Side-chain edits in a minibinder against a Sphingomonadaceae peptidase

The binder covered a largely hydrophobic patch of strands on a peptidase from Sphingomonadaceae, together with neighbouring loops, some acidic, and a nonpolar stretch near the N-terminus.

Target sequence, possibly a single domain: MKSVNPVIAAGLGAFATPLIAATPVSASDETVETSYFEGRWAFAEETCDRPTNWTFDAGGNFQSQDLTGSWQWTEGRLELNLVDQALDEETGEAGGRFQMEGPVQIAGDDQFSFIIEPDSYILKRC

Starting binder, 66 residues: MRKKILVAGRKIPKLILWEDENGDYYIELIDENGESYILPVNGDEKKAKQVYLKYYFKFMFLYGER

Predicted structure:
Amino acid sequence: MKSVNPVIAAGLGAFATPLIAATPVSASDETVETSYFEGRWAFAEETCDRPTNWTFDAGGNFQSQDLTGSWQWTEGRLELNLVDQALDEETGEAGGRFQMEGPVQIAGDDQFSFIIEPDSYILKRC
Amino acid sequence: MRKKILVAGRKIPKLILWEDENGDYYIELIDENGESYILPVNGDEKKAKQVYLKYYFKFMFLYGER
Repeated sequence: MKSVNPVIAAGLGAFATPLIAATPVSASDETVETSYFEGRWAFAEETCDRPTNWTFDAGGNFQSQDLTGSWQWTEGRLELNLVDQALDEETGEAGGRFQMEGPVQIAGDDQFSFIIEPDSYILKRC
Repeated sequence: MRKKILVAGRKIPKLILWEDENGDYYIELIDENGESYILPVNGDEKKAKQVYLKYYFKFMFLYGER
């Protein structure tokens, strides 16, 4: 196993297709209600029939395929606390826990950018 | 012995977040041909998981399985 940083980035070829683009952090629109996020959202380059689509429910639950957890919108920041429920085929254990937290840039009723520096995730409502 | 923190994919292709014996993190992609690609990740586990998630969503978009 060989570690080569620049080659790894290039070696991920089609994997490097941008679902995620860097955007400058600008004034976020914190005026949206929590219910704004409820529903099904797709990355800008996905269709709305993918298991990877993001689902926020009214009870504060999040799902994207096997990635499940909680979400909350407070003080202009979106917070996801996630567990990967898929089992490791060798150990039989569920995946780890992790968090995504950051401001949101609202682009109308049907699009937002979730900013987790240095990246952003562009989500379109389904 | 290194520690598997996160894994996506059932067998091949596979995406793995590893922690080595020194507490350093790296991401491994095993492609559909079984070839391994390594990306070291600086920072703590929280930062490493954020980088992994970026690749995780791309991995799932491309392959659609675990």

All structures and binding outcomes here were computed, not measured. In each round a script edited the best design so far, called the incumbent.

Round 1 made the edit M60H in the binder's helix, where methionine had rested against target Q65. According to the model, this likely had little effect on binding, and the incumbent stayed. Histidine touched target T52 and hydrogen-bonded to S64, but binder K49 lost a backbone hydrogen bond to target R97, so gains and losses may have cancelled.

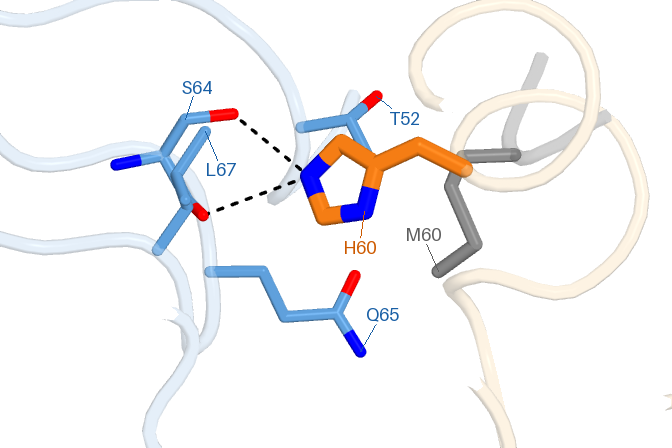
M60H, with the old side chain in gray, the new one in orange, and target T52, S64, Q65 and L67 in blue. The close-ups each come from a single predicted structure, whose polar contacts are dashed; the text counts only contacts that most of the models share.

Round 2 tried L15Y on the second strand, where leucine had no steady contact with the target. The variant was predicted to underperform the incumbent. It could not be placed reliably on the target, perhaps because the larger ring disturbed the binder's own fold.

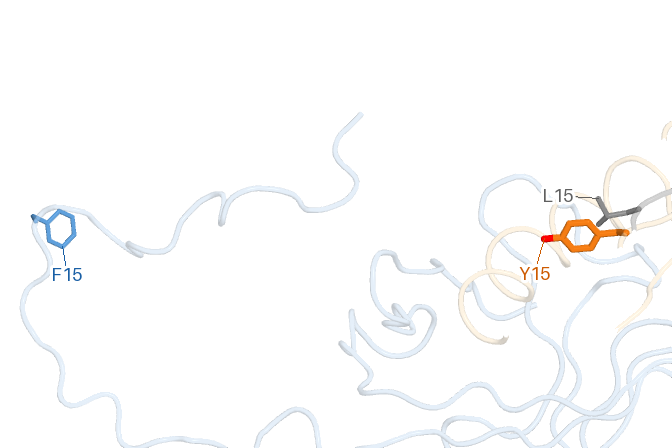
L15Y beside target F15.

Round 3 tested L53E, replacing a helix leucine that lay against target F98 and M100. With this edit, the binder was expected to bind far less strongly. No dependable bound arrangement emerged. Burying a charge against those nonpolar side chains was probably too costly.

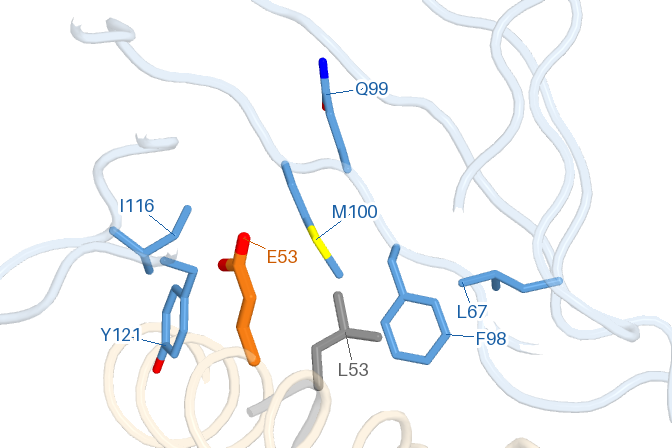
L53E among target L67, F98, M100 and Y121.

Round 4 introduced F57W in the helix, where phenylalanine sat among target F43, W54, L67, M100 and Y121. The edit was computed to be highly favorable for binding and was carried forward. Tryptophan kept those partners, reached target T52 and S64, and hydrogen-bonded to S64, while binder Y56 gained contacts with target Q65 and the D66 backbone. The larger indole probably filled the pocket better while offering its NH to the polar rim.

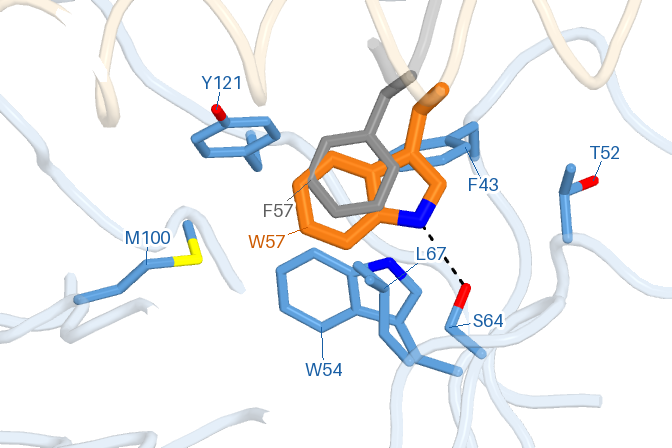
F57W with target F43, T52, W54, S64, L67, M100 and Y121.

Round 5 combined W57F/K58E, changing that tryptophan and a lysine that touched target F15 and L19. The model suggested that the pair greatly diminished binding. The binder shifted, F57 lacked the hydrogen bond to target S64, and E58 lay against target F15 and I20. Undoing the previous edit could explain much of the loss, leaving the glutamate's share unknown.

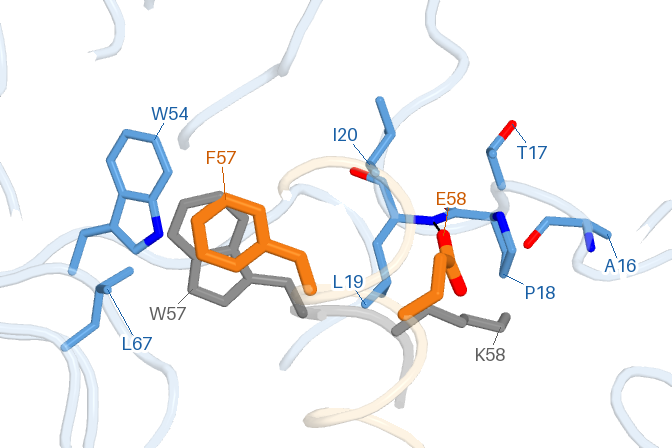
W57F/K58E near target L19, I20, W54 and L67.

Round 6 applied M60Q to the methionine next to target Q65. Predicted binding roughly paralleled the incumbent's, and methionine was retained. Glutamine touched the same residue, suggesting that a flexible polar chain of similar length served equally well.

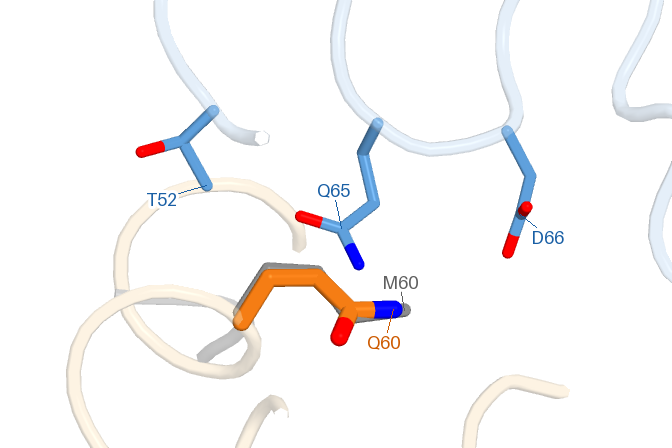
M60Q with target T52, Q65 and D66.

Round 7 paired F59V/Y63E, at helix positions whose rings only grazed target F15. So edited, the binder was expected to bind less strongly. It moved on the target, and neither new side chain held a contact. The rings may have helped position the helix, but neither edit could be blamed alone.

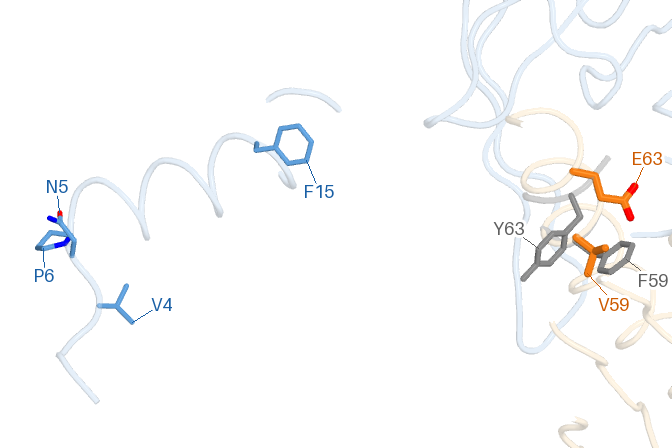
F59V/Y63E with target V4, N5, P6 and F15.

Round 8 made K11R at a loop lysine that brushed target E89. The edit was predicted to be about neutral and was not kept. Arginine found no lasting partner, consistent with a position on the fringe of the interface.

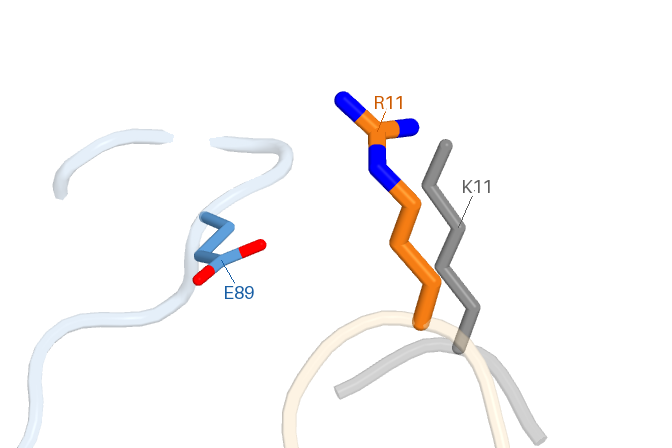
K11R beside target E89.

Round 9 tried W57S, at the tryptophan that occupied the target's aromatic pocket and bonded to its S64. By the model's account, binding likely fell sharply. No trustworthy placement was found. Serine presumably left the pocket mostly empty, and its hydroxyl could not replace a buried ring.

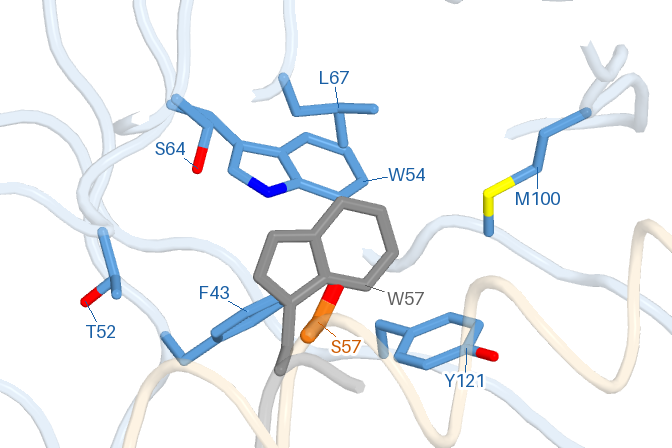
W57S among target F43, W54, S64, L67 and Y121.

Round 10 tested K11M on the lysine that skimmed target E89. The variant about matched the incumbent in computed binding and was set aside. Methionine made only glancing contact with target E90, suggesting that the charge here contributed little.

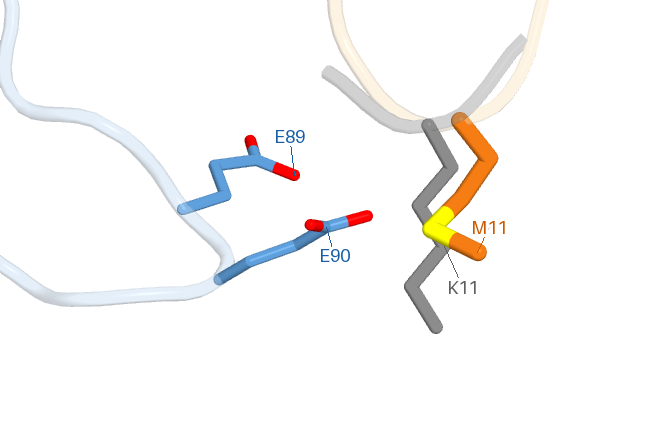
K11M near target E89 and E90.

Round 11 introduced K58S, where lysine had leaned on target F15 and L19. The edited binder was predicted to hold the target less strongly. Serine kept the F15 contact and hydrogen-bonded to the backbone of target A16, but did not reach L19. Lysine's long chain may have been worth more than the new bond.

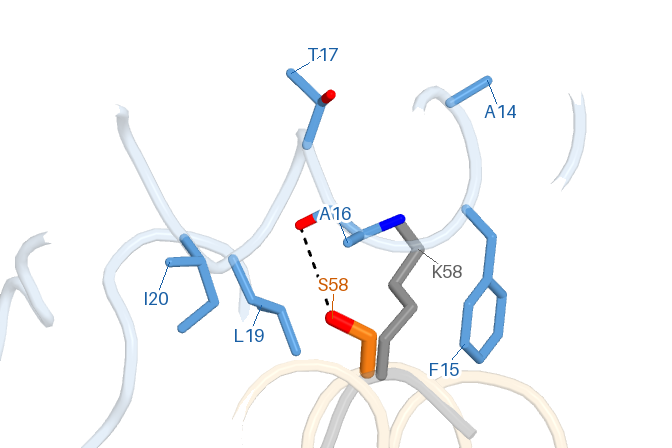
K58S with target F15, A16, L19 and I20.

Round 12 applied Y63F to a tyrosine in slight contact with target F15. The edit was modelled as roughly neutral, so tyrosine stayed. Phenylalanine had no stable target contact, and the hydroxyl appeared dispensable in this arrangement.

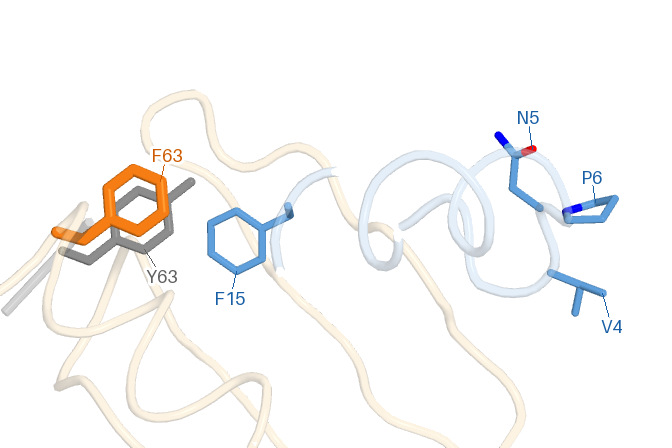
Y63F near target V4, N5, P6 and F15.

Round 13 combined L29S/Q50N. The leucine, on the third strand, had packed against target L12 and F15, while the helix glutamine had scarcely reached target Q99, I116 and Y121. The model indicated that the pair likely enhanced binding, and both edits joined the incumbent. The binder shifted, with S29 hydrogen-bonding to target N5 and touching I8, and N50 settling against target I116. Binder Y37, Y55 and F59 picked up target N5, I8 and V7, respectively. A better fit to the target's N-terminal stretch was a plausible cause, though neither edit was tested alone.

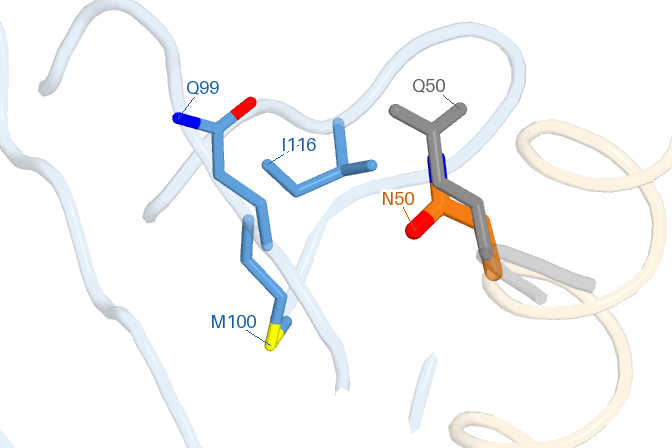
The Q50N edit with target Q99, M100 and I116.

Round 14 made M60L, where methionine still touched target Q65. The variant fell short of the incumbent in predicted binding. Leucine contacted target T52 and Q65, but binder Y56 traded its contacts with target Q65 and D66 for a hydrogen bond to D84. Since histidine and glutamine had been tolerated on earlier incumbents, leucine's branched aliphatic shape may have been the difficulty.

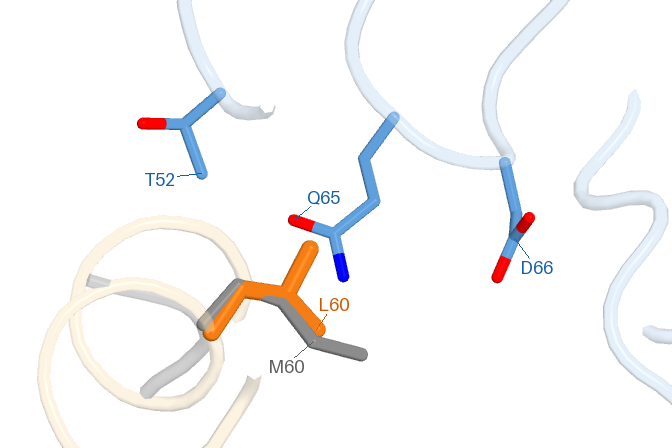
M60L beside target T52, Q65 and D66.

Round 15 tried R10S, at a loop arginine that packed against target E89 and formed a salt bridge with it. With serine there, weaker binding was expected. The packing persisted without the salt bridge, and binder S29 lost a hydrogen bond to target N5. A positive charge here probably suited the target's acidic loop.

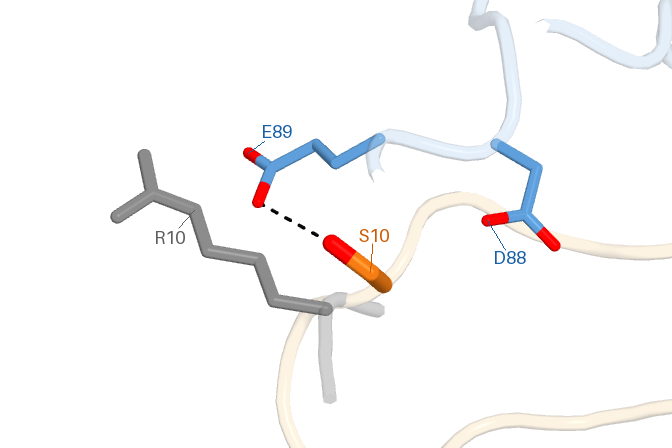
R10S with target D88 and E89.

Round 16 tested L6A on the first strand, where leucine lay over target G96 and F98. The edit was predicted to favor binding and was adopted. Alanine still touched F98, and binder V7 gained a backbone-to-backbone hydrogen bond with target G95. Binder K46 also bonded to the backbone of target Q99, and binder L53 reached target L67. The smaller side chain probably let the backbones draw closer.

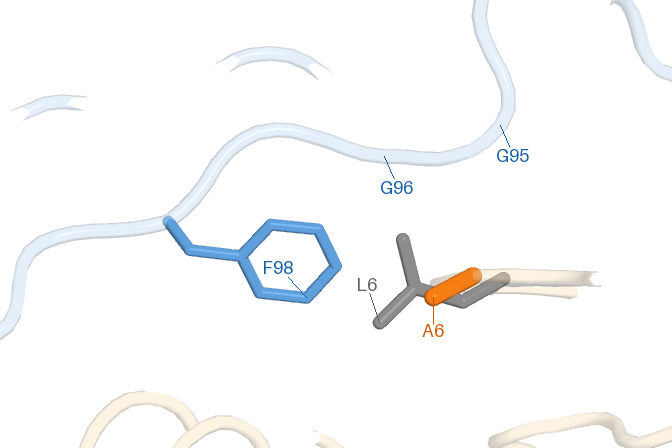
L6A with target G95, G96 and F98.

Round 17 introduced W57L, at the tryptophan enclosed by target F43, W54, S64 and their neighbours. Judging by the model, this likely weakened binding a great deal. Leucine touched only target F15, F43 and Y121, with no hydrogen bond to S64. Hydrophobicity alone seemed insufficient without the indole's size and polar NH.

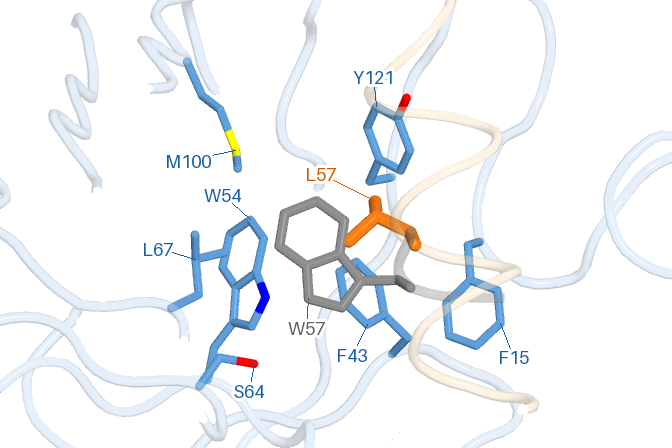
W57L among target F15, F43, W54, S64 and Y121.

Round 18 applied Y52F to a helix tyrosine resting on target F98. The variant's modelled binding trailed the incumbent's. Phenylalanine kept that contact, and binder K58 gained a hydrogen bond to the backbone of target L12, so the contacts did not explain the decline.

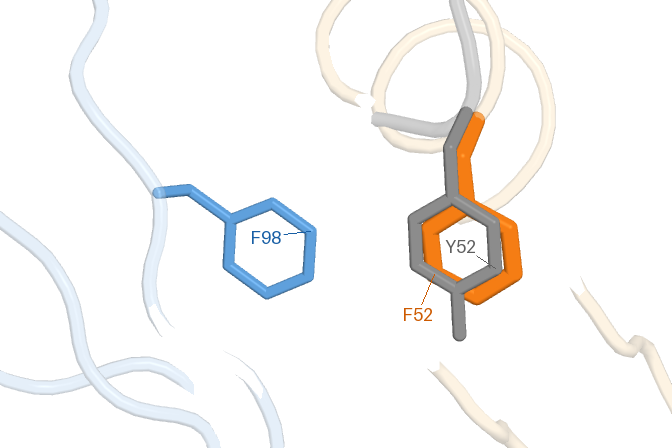
Y52F beside target F98.

The best design overall was the incumbent from round 16, which carried L6A/L29S/Q50N/F57W. It was predicted to bind far better than the start, and its interface was modelled with confidence.

Final binder: MRKKIAVAGRKIPKLILWEDENGDYYIESIDENGESYILPVNGDEKKAKNVYLKYYWKFMFLYGER

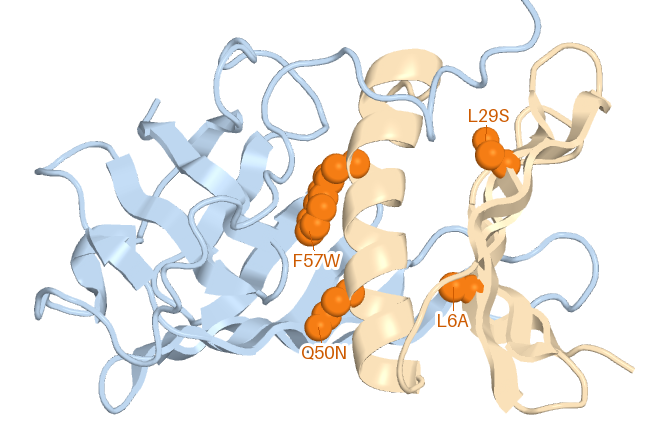
The whole final complex, with the target in pale blue, the binder in pale orange, and side chains that differ from the start as orange spheres.

The predictions favored a binder whose helix anchored it in the target's hydrophobic patch. Position 57 needed tryptophan, which filled the pocket and bonded to target S64, and phenylalanine, leucine and serine all fared far worse. Binder position 53 suited a nonpolar side chain against target F98 and M100. Around that core, the model preferred a small residue at binder position 6, arginine at 10 facing target E89, and the binder pair S29 and N50.

The predictions argued against a negative charge at binder position 53, leucine at 60, serine at 58, tyrosine at 15, phenylalanine at 52, and replacing the rings at 59 and 63 together. Binder position 11 tolerated both charged and nonpolar chains, and position 60 accepted histidine or glutamine with little change in predicted binding.